Nanobody substitutions against an ArsR family regulator

The target is an ArsR family transcriptional regulator from Actinomycetota, possibly a single domain of it.

Target sequence: MMDRDPLSPETEALWRKLWELWQDNDEDDVILDSSRIEEIEDEIPELEGKVRTALAYLQRARYIQYRTGVGEEGLEPIVYDVYEPR

Starting nanobody, numbered sequentially along the chain: QVQLVESGGGLVQAGGSLRLSCAASGSLDDVFPNGWYRQAPGKERELVAAIDDNGNADYADSVKGRFTISRDNAKNTVYLQMNSLKPEDTAVYYCNFVDFDVSPDDLSEYDYWGKGTPVTVSS

Predicted complex (target, then binder):
């Protein structure tokens, strides 16, 4: 088992936000619709326009798992697993 | 540096089928198929099918059960099989690939779009 690469401050903030959302949802899938993306961008301004790329990075670094979903306003990533922050 | 070539559109009677193809060429490192969109006259472009790197697919409610997205990684091609076509499916269809540049110091993404392939479904 290899150590995970360190995260930038903004991607670490996203990881911790996703953990909280996932826990608040009793570890049920977290749907990132457009209003949720906007909320994340408001809270983590460094990720404006970059949330989807940051999700891809977090998944490659094995901090989360997500899949593609389709909603009424377009792509909606669905986060279904989050590695617990220490 | 990425080119997308769509094909397979045309005129078809309601109840018929069409298979759209979208082939990517060029510098394809970290370039992934994303989905198919369509734009009907006087309407906004809408996502109809999406596929991720693991091959998971999802669909707009209006096409579920009738459309199937798939990919052939060896050919860098994404497909949209459209069955049981309805006049409401008449639109220009666009494929979309995404280039993610993910690194600990810089995050960026760039969307590539095909030029569109017209589909007309007559009653």
């Amino acid at each position: 088992m290899m150590d995970r690469d360190p995260l930038s401050p903004e991607t670490e903030a996203l990881w911790r936000k996703l953990w909280e959302l996932w826990q608040d949802n009793d570890e049920d899938d977290v749907i990132l619709d457009s209003s949720r993306i906007e909320e994340i961008e408001d809270e983590i301004p460094e990720l404006e326009g970059k949330v989807r790329t940051a999700l891809a990075y977090l998944q490659r670094a094995r901090y989360i798992q997500y899949r593609t979903g389709v909603g009424e306003e377009g792509l909606e990533p669905i986060v279904y697993d989050v590695y617990e922050p220490r | 540096q990425v080119q997308l070539v769509e094909s397979g559109g045309g005129l078809v009677q309601a109840g018929g089928s069409l298979r759209l193809s979208c082939a990517a060429s060029g510098s394809l490192d970290d370039v992934f198929p994303n989905g198919w969109y369509r734009q009907a006259p006087g309407k906004e472009r809408e996502l109809v099918a999406a596929i991720d790197d693991n091959g998971n697919a999802d669909y707009a409610d209006s096409v579920k059960g009738r459309f199937t997205i798939s990919r052939d990684n060896a050919k860098n091609t994404v497909y949209l099989q459209m069955n049981s076509l309805k006049p409401e499916d008449t639109a220009v269809y666009y494929c979309n690939f995404v280039d993610f540049d993910v690194s600990p110091d810089d995050l960026s993404e760039y969307d590539y779009w095909g030029k569109g392939t017209p589909v007309t479904v007559s009653s």

All structures and binding outcomes here are computed rather than measured.

The first design makes the substitution A50M in the binder's CDR2, where alanine only grazes target T68, V70 and L75. Modelled with the target, it seems a far weaker binder than the start. It has no reliable pose, so the cause is uncertain, though methionine may be too long for this spot.

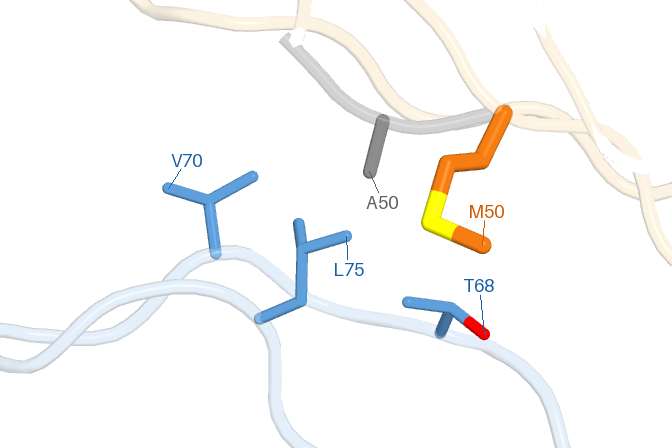
A50M beside target T68, V70 and L75, with the old side chain gray, the new one orange and target residues blue. Throughout, dashed lines are the polar contacts of just the one model drawn; some don't hold up in repeat predictions, and the text doesn't count them.

D101Y, L107Y and S108H come together in CDR3. L107 rests against target T53, A54 and Y57, while the other two brush T53. The predicted binding outlook is worse, and the start remains the current lead. No dependable complex emerges to show which larger side chain is responsible.

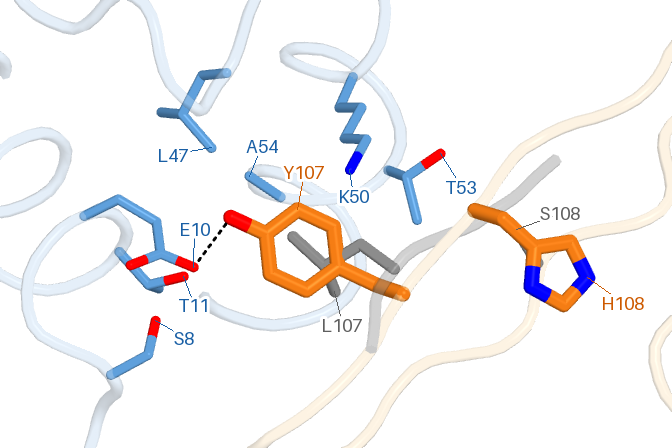
L107Y and S108H near target T11, K50, T53 and A54.

S103D replaces a CDR3 serine that lightly touches target Y57. The binder is predicted to end up binding about as well as before, and the substitution is not kept. The aspartate finds no steady partner, which may explain the indifference. Binder V102 shifts from target T53 to A56, and binder E109 loses its salt bridge to target R52.

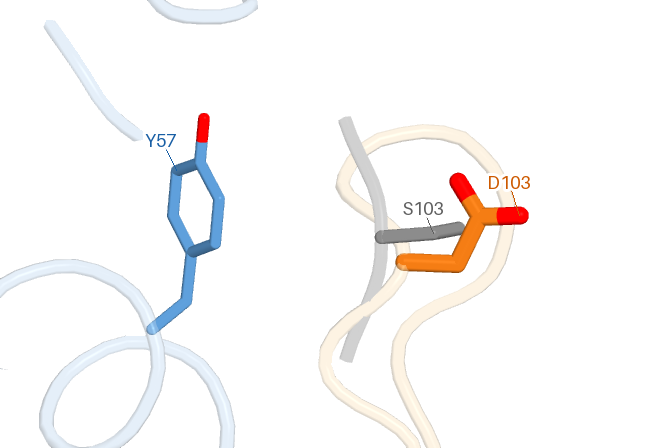
S103D beside target Y57.

The next design combines D58T, F100L and P104E. D58 in CDR2 lies against target G69 and V70 and hydrogen bonds to the V70 backbone. In CDR3, F100 covers target T53 and A56, and P104 meets target Y57. With these substitutions, predicted affinity falls sharply. No pose can be trusted, and the three effects cannot be separated.

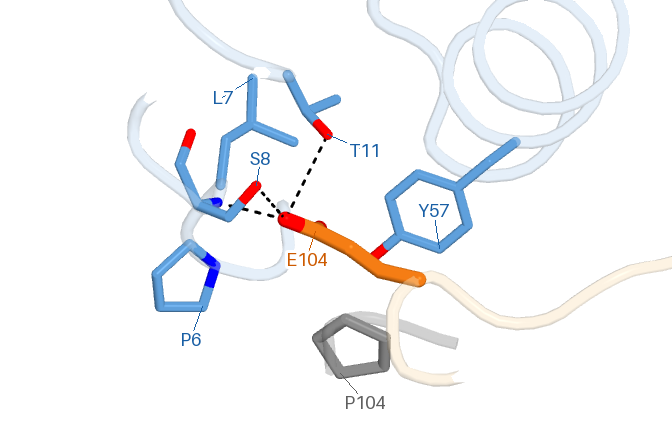
P104E near target P6, L7, S8 and Y57.

P33V changes a CDR1 proline with no steady target contact. Predicted binding improves greatly, and this becomes the current lead. V33 packs against target L75, binder D52 adds a hydrogen bond to target T68, and binder V102 moves from target T53 to A56. Valine probably supplies a missing hydrophobic contact, and removing proline may also let the loop settle differently.

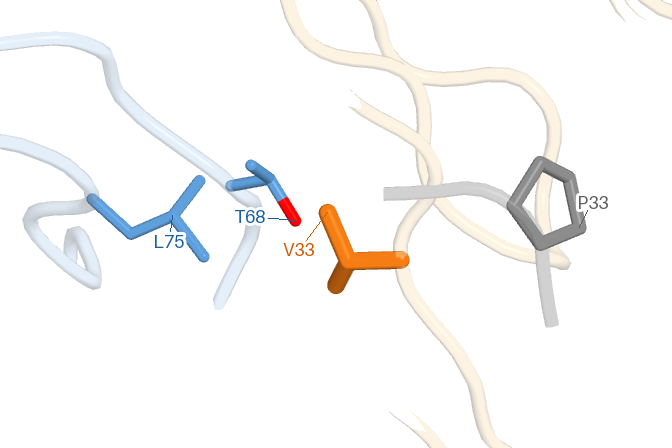
P33V with target T68 and L75, the old binder laid onto the new pose.

L107F, S108L and E109R alter CDR3. L107 contacts target T53, A54 and Y57, S108 grazes T53, and E109 forms a salt bridge with target R52 and a hydrogen bond with T53. Computed affinity is down against the current lead. F107 additionally reaches target L47, but R109 puts a positive charge beside R52, and binder D52 loses its added hydrogen bond. Repulsion is a plausible cause, although E109R is not tested alone.

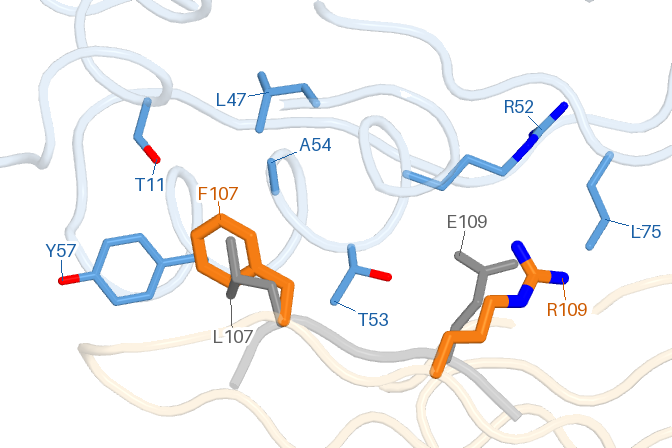
L107F and E109R with target L47, R52, T53 and Y57.

D52T removes a CDR2 aspartate that sits against target T68 and hydrogen bonds to it, including to its backbone. The modelled variant appears a much weaker binder, with no convincing placement on the target. Threonine is neutral and branches close to the main chain, so it probably cannot reproduce the carboxylate's hydrogen bonding.

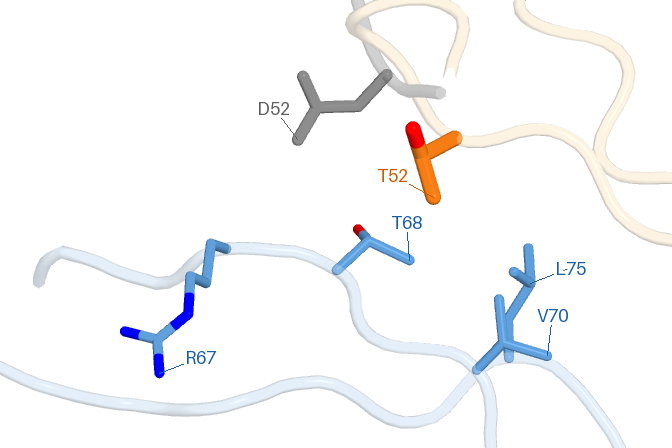
D52T near target R67, T68, V70 and L75.

A50L, F100L and L107M are made together. A50 skims target T68, V70 and L75, F100 lies on target R52, T53 and A56, and L107 on target T53, A54 and Y57. The outlook is for weaker predicted binding. L50 packs against target T68 to V70 and L75, and M107 reaches target T11, but L100 keeps only T53. Binder D52 and E109 also lose hydrogen bonding, and the losses seem to outweigh the added packing.

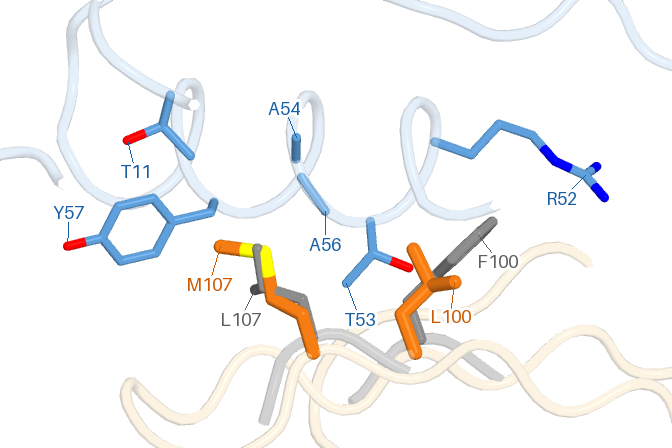
L107M and F100L with target T11, R52, T53, A56 and Y57.

D58S, D101V and S108D change the aspartate that holds target G69 and V70, plus two residues that graze target T53. This binder is expected to end up binding worse. S58 hydrogen bonds to the backbone of target T68 instead of V70, while binder D52 loosens its hold on T68 and binder N56 leaves target R67. New backbone hydrogen bonds in CDR3 apparently do not offset the disturbance in CDR2.

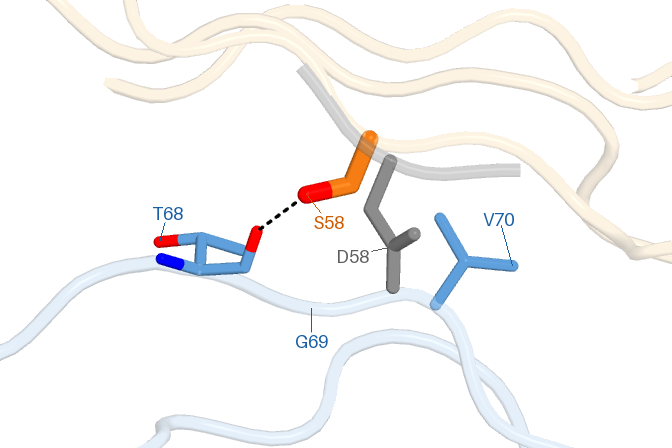
D58S beside target T68, G69 and V70.

A50S, D58N and L107I are conservative substitutions. A50 lightly touches target T68, V70 and L75, D58 bonds to the V70 backbone, and L107 rests on the target helix at T53, A54 and Y57. With all three, predicted affinity drops steeply. Without a credible pose, contacts cannot explain the loss.

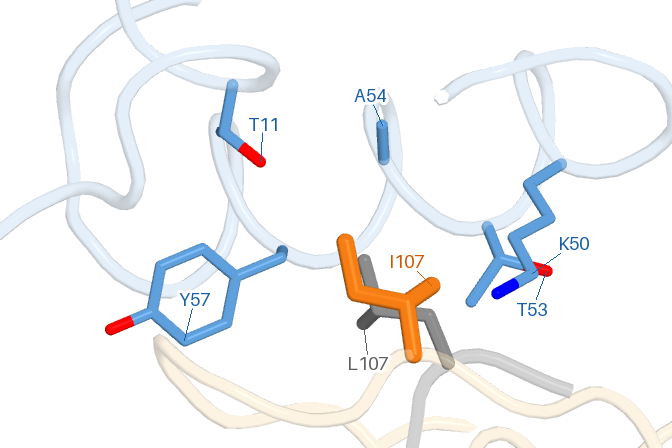
L107I near target K50, T53, A54 and Y57.

Y59F in CDR2 joins V98F and D101Q in CDR3, at residues in marginal contact with target V70, L75 and T53 respectively. Predicted binding deteriorates. F98 now leans on target R52 and the other two stay peripheral, so the contacts offer no clear reason.

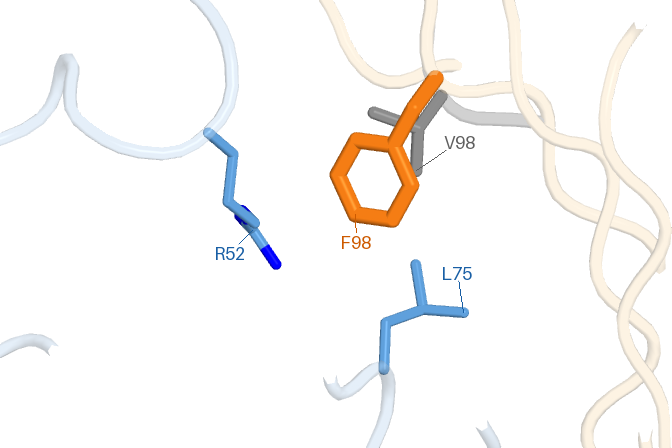
V98F with target R52 and L75.

V98Y alone replaces the same valine at the edge of target L75. The affinity prediction points down. Y98 packs against L75, but binder E109 loses its salt bridge to target R52, and binder N56 parts from target R67. Both designs with a ring at 98 fare worse, suggesting that this position accommodates bulk poorly.

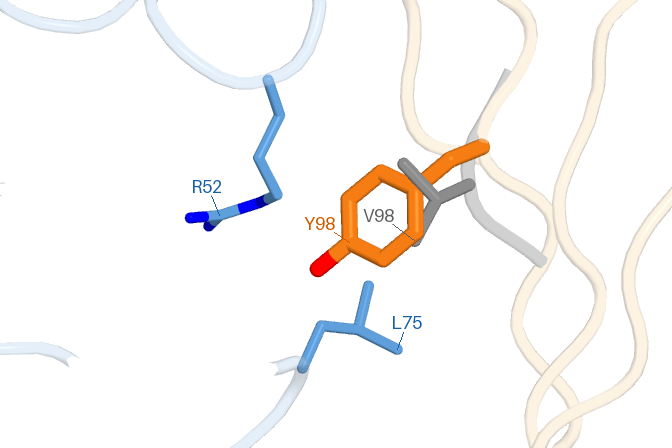
V98Y with target R52 and L75.

V98I, P104R and D111S all lie in CDR3. In the current lead, V98 grazes target L75 and the other two have no steady contact. In the modelled complex this variant seems a stronger binder, and it becomes the current lead. I98 still grazes L75, R104 brushes target P6, L7, S8 and Y57, and S111 has no steady partner. Binder V102 regains target T53, but these small changes do not single out a cause.

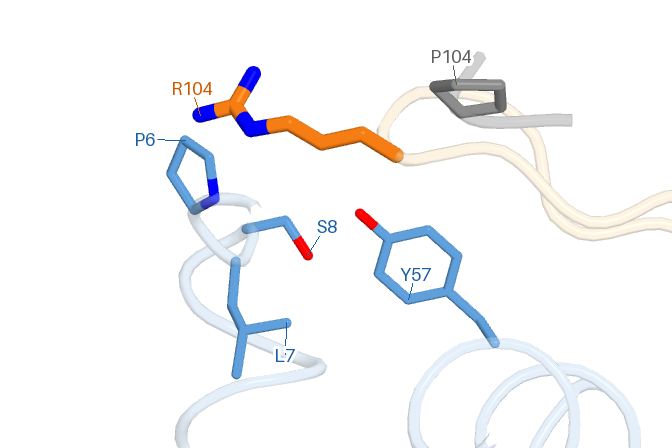
P104R near target P6, L7, S8 and Y57.

D52I, D58E and L107S replace the aspartates bonded to target T68 and V70 and the leucine on target T53, A54 and Y57. The computed outlook is strongly negative, and no reliable pose is found. Isoleucine's side chain cannot hydrogen bond, glutamate moves the charge outward and serine offers little hydrophobic surface, so any of them could contribute.

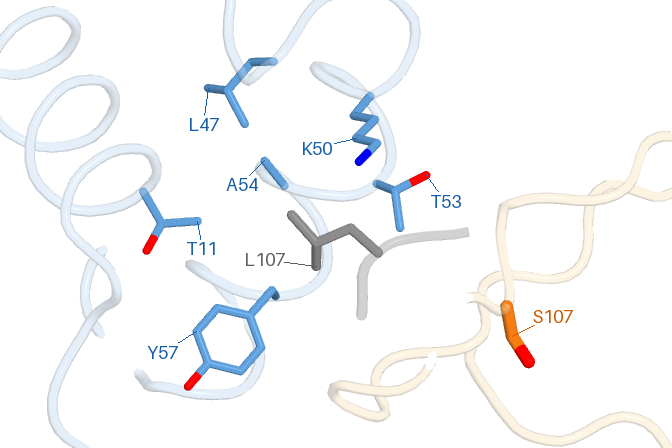
L107S laid onto the earlier design's pose, near target T53, A54 and Y57.

F32D in CDR1 accompanies D99I and Y110T in CDR3, all at residues without steady target contact. The binder is predicted to end up binding better, and this becomes the current lead. D32 forms a salt bridge with target R60, while I99 and T110 make no lasting contact. Backbone hydrogen bonds also appear between binder F100 and R60, and between binder L107 and target T53. The charge pair is a plausible contributor, but F32D is not isolated.

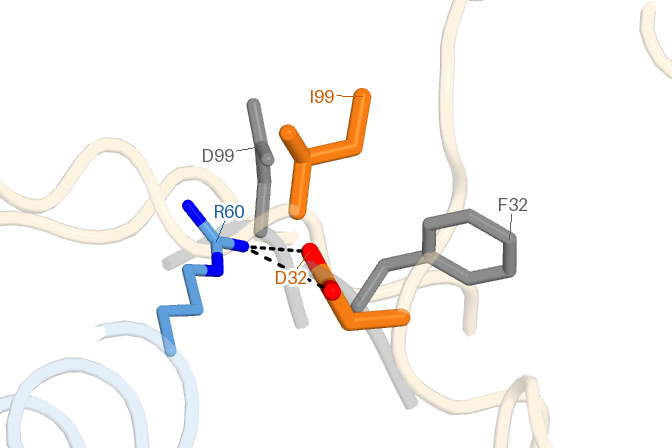
F32D and D99I with target R60.

F100W, V102A and S103L alter the middle of CDR3. F100 covers target R52, T53 and A56 and bonds to R60, V102 lies across target T53, A56, Y57 and R60, and S103 brushes Y57. With these, expected affinity falls a long way. The pose is uncertain, but tryptophan may crowd the helix while alanine leaves a gap.

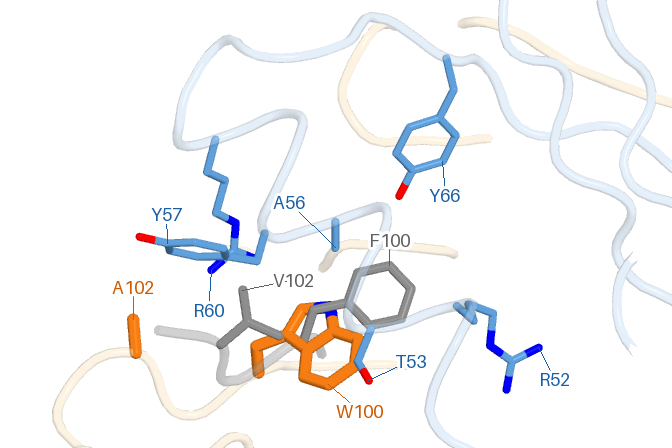
F100W and V102A laid onto the earlier design's pose, near target R52, T53, A56, Y57 and R60.

I98E, L107W and S108D follow. I98 skims target R52 and L75, L107 sits on target K50, T53 and A54, and S108 grazes T53. Predicted binding deteriorates severely. E98 gains a salt bridge to R52 and W107 reaches target T11 and Y57, yet the backbone hydrogen bonds at binder positions 100 and 107 disappear and binder V102 leaves T53. The new side chains may push the loop out of place.

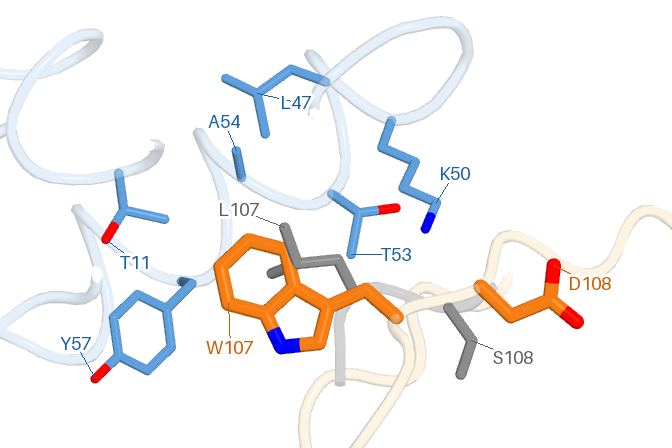
L107W and S108D with target T11, T53, A54 and Y57.

L107Y alone changes the leucine that contacts target K50, T53 and A54 and makes a backbone hydrogen bond with T53. Computed affinity is down, and the current lead stands. Y107 hydrogen bonds to target T11 and adds target L47 and Y57 to its packing. Binder S108 gains a backbone hydrogen bond to T53, but those at binder positions 100 and 107 are lost, suggesting that the ring fits at the loop's expense.

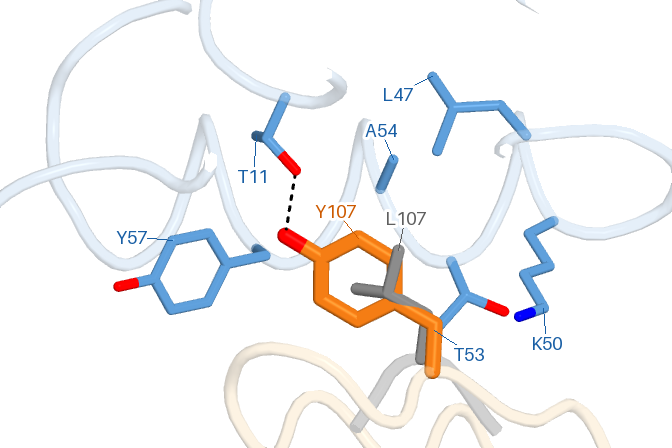
L107Y with target T11, L47, K50, T53 and Y57.

The best design overall carries F32D, P33V, V98I, D99I, P104R, Y110T and D111S. It has a confidently modelled interface and is predicted to bind far better than the start.

Final sequence: QVQLVESGGGLVQAGGSLRLSCAASGSLDDVDVNGWYRQAPGKERELVAAIDDNGNADYADSVKGRFTISRDNAKNTVYLQMNSLKPEDTAVYYCNFIIFDVSRDDLSETSYWGKGTPVTVSS

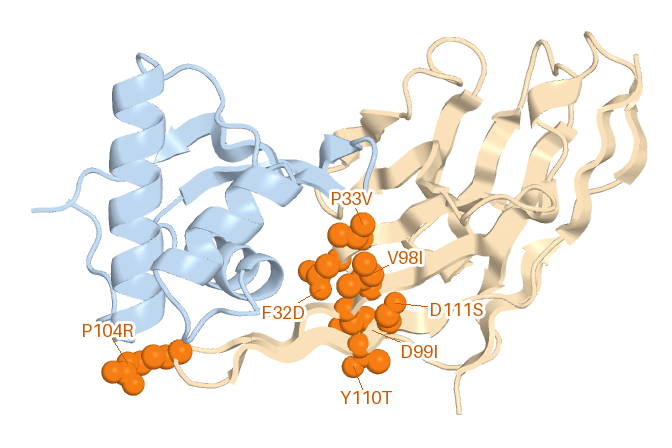
The whole final complex, with the target pale blue, the binder pale orange and side chains that differ from the start as orange spheres.

Against the target's strands, the predictions favor aspartates at binder positions 52 and 58, hydrogen bonding to target T68 and V70, with binder V33 and framework L47 giving hydrophobic cover to target L75. Single substitutions support V33 and D52 directly, whereas D58 is only changed in combinations.

Along the target helix from R52 to R60, they favor binder F100, V102 and L107, hydrophobic side chains at their existing sizes. Acidic residues flank these, with binder D32 pairing with target R60 and binder E109 with target R52.

The predictions argue against methionine at binder position 50, threonine at 52 and aromatic rings at 98 or 107, and less directly against a positive charge at 109. Added contacts tend to be favored when the existing hydrogen bonds survive.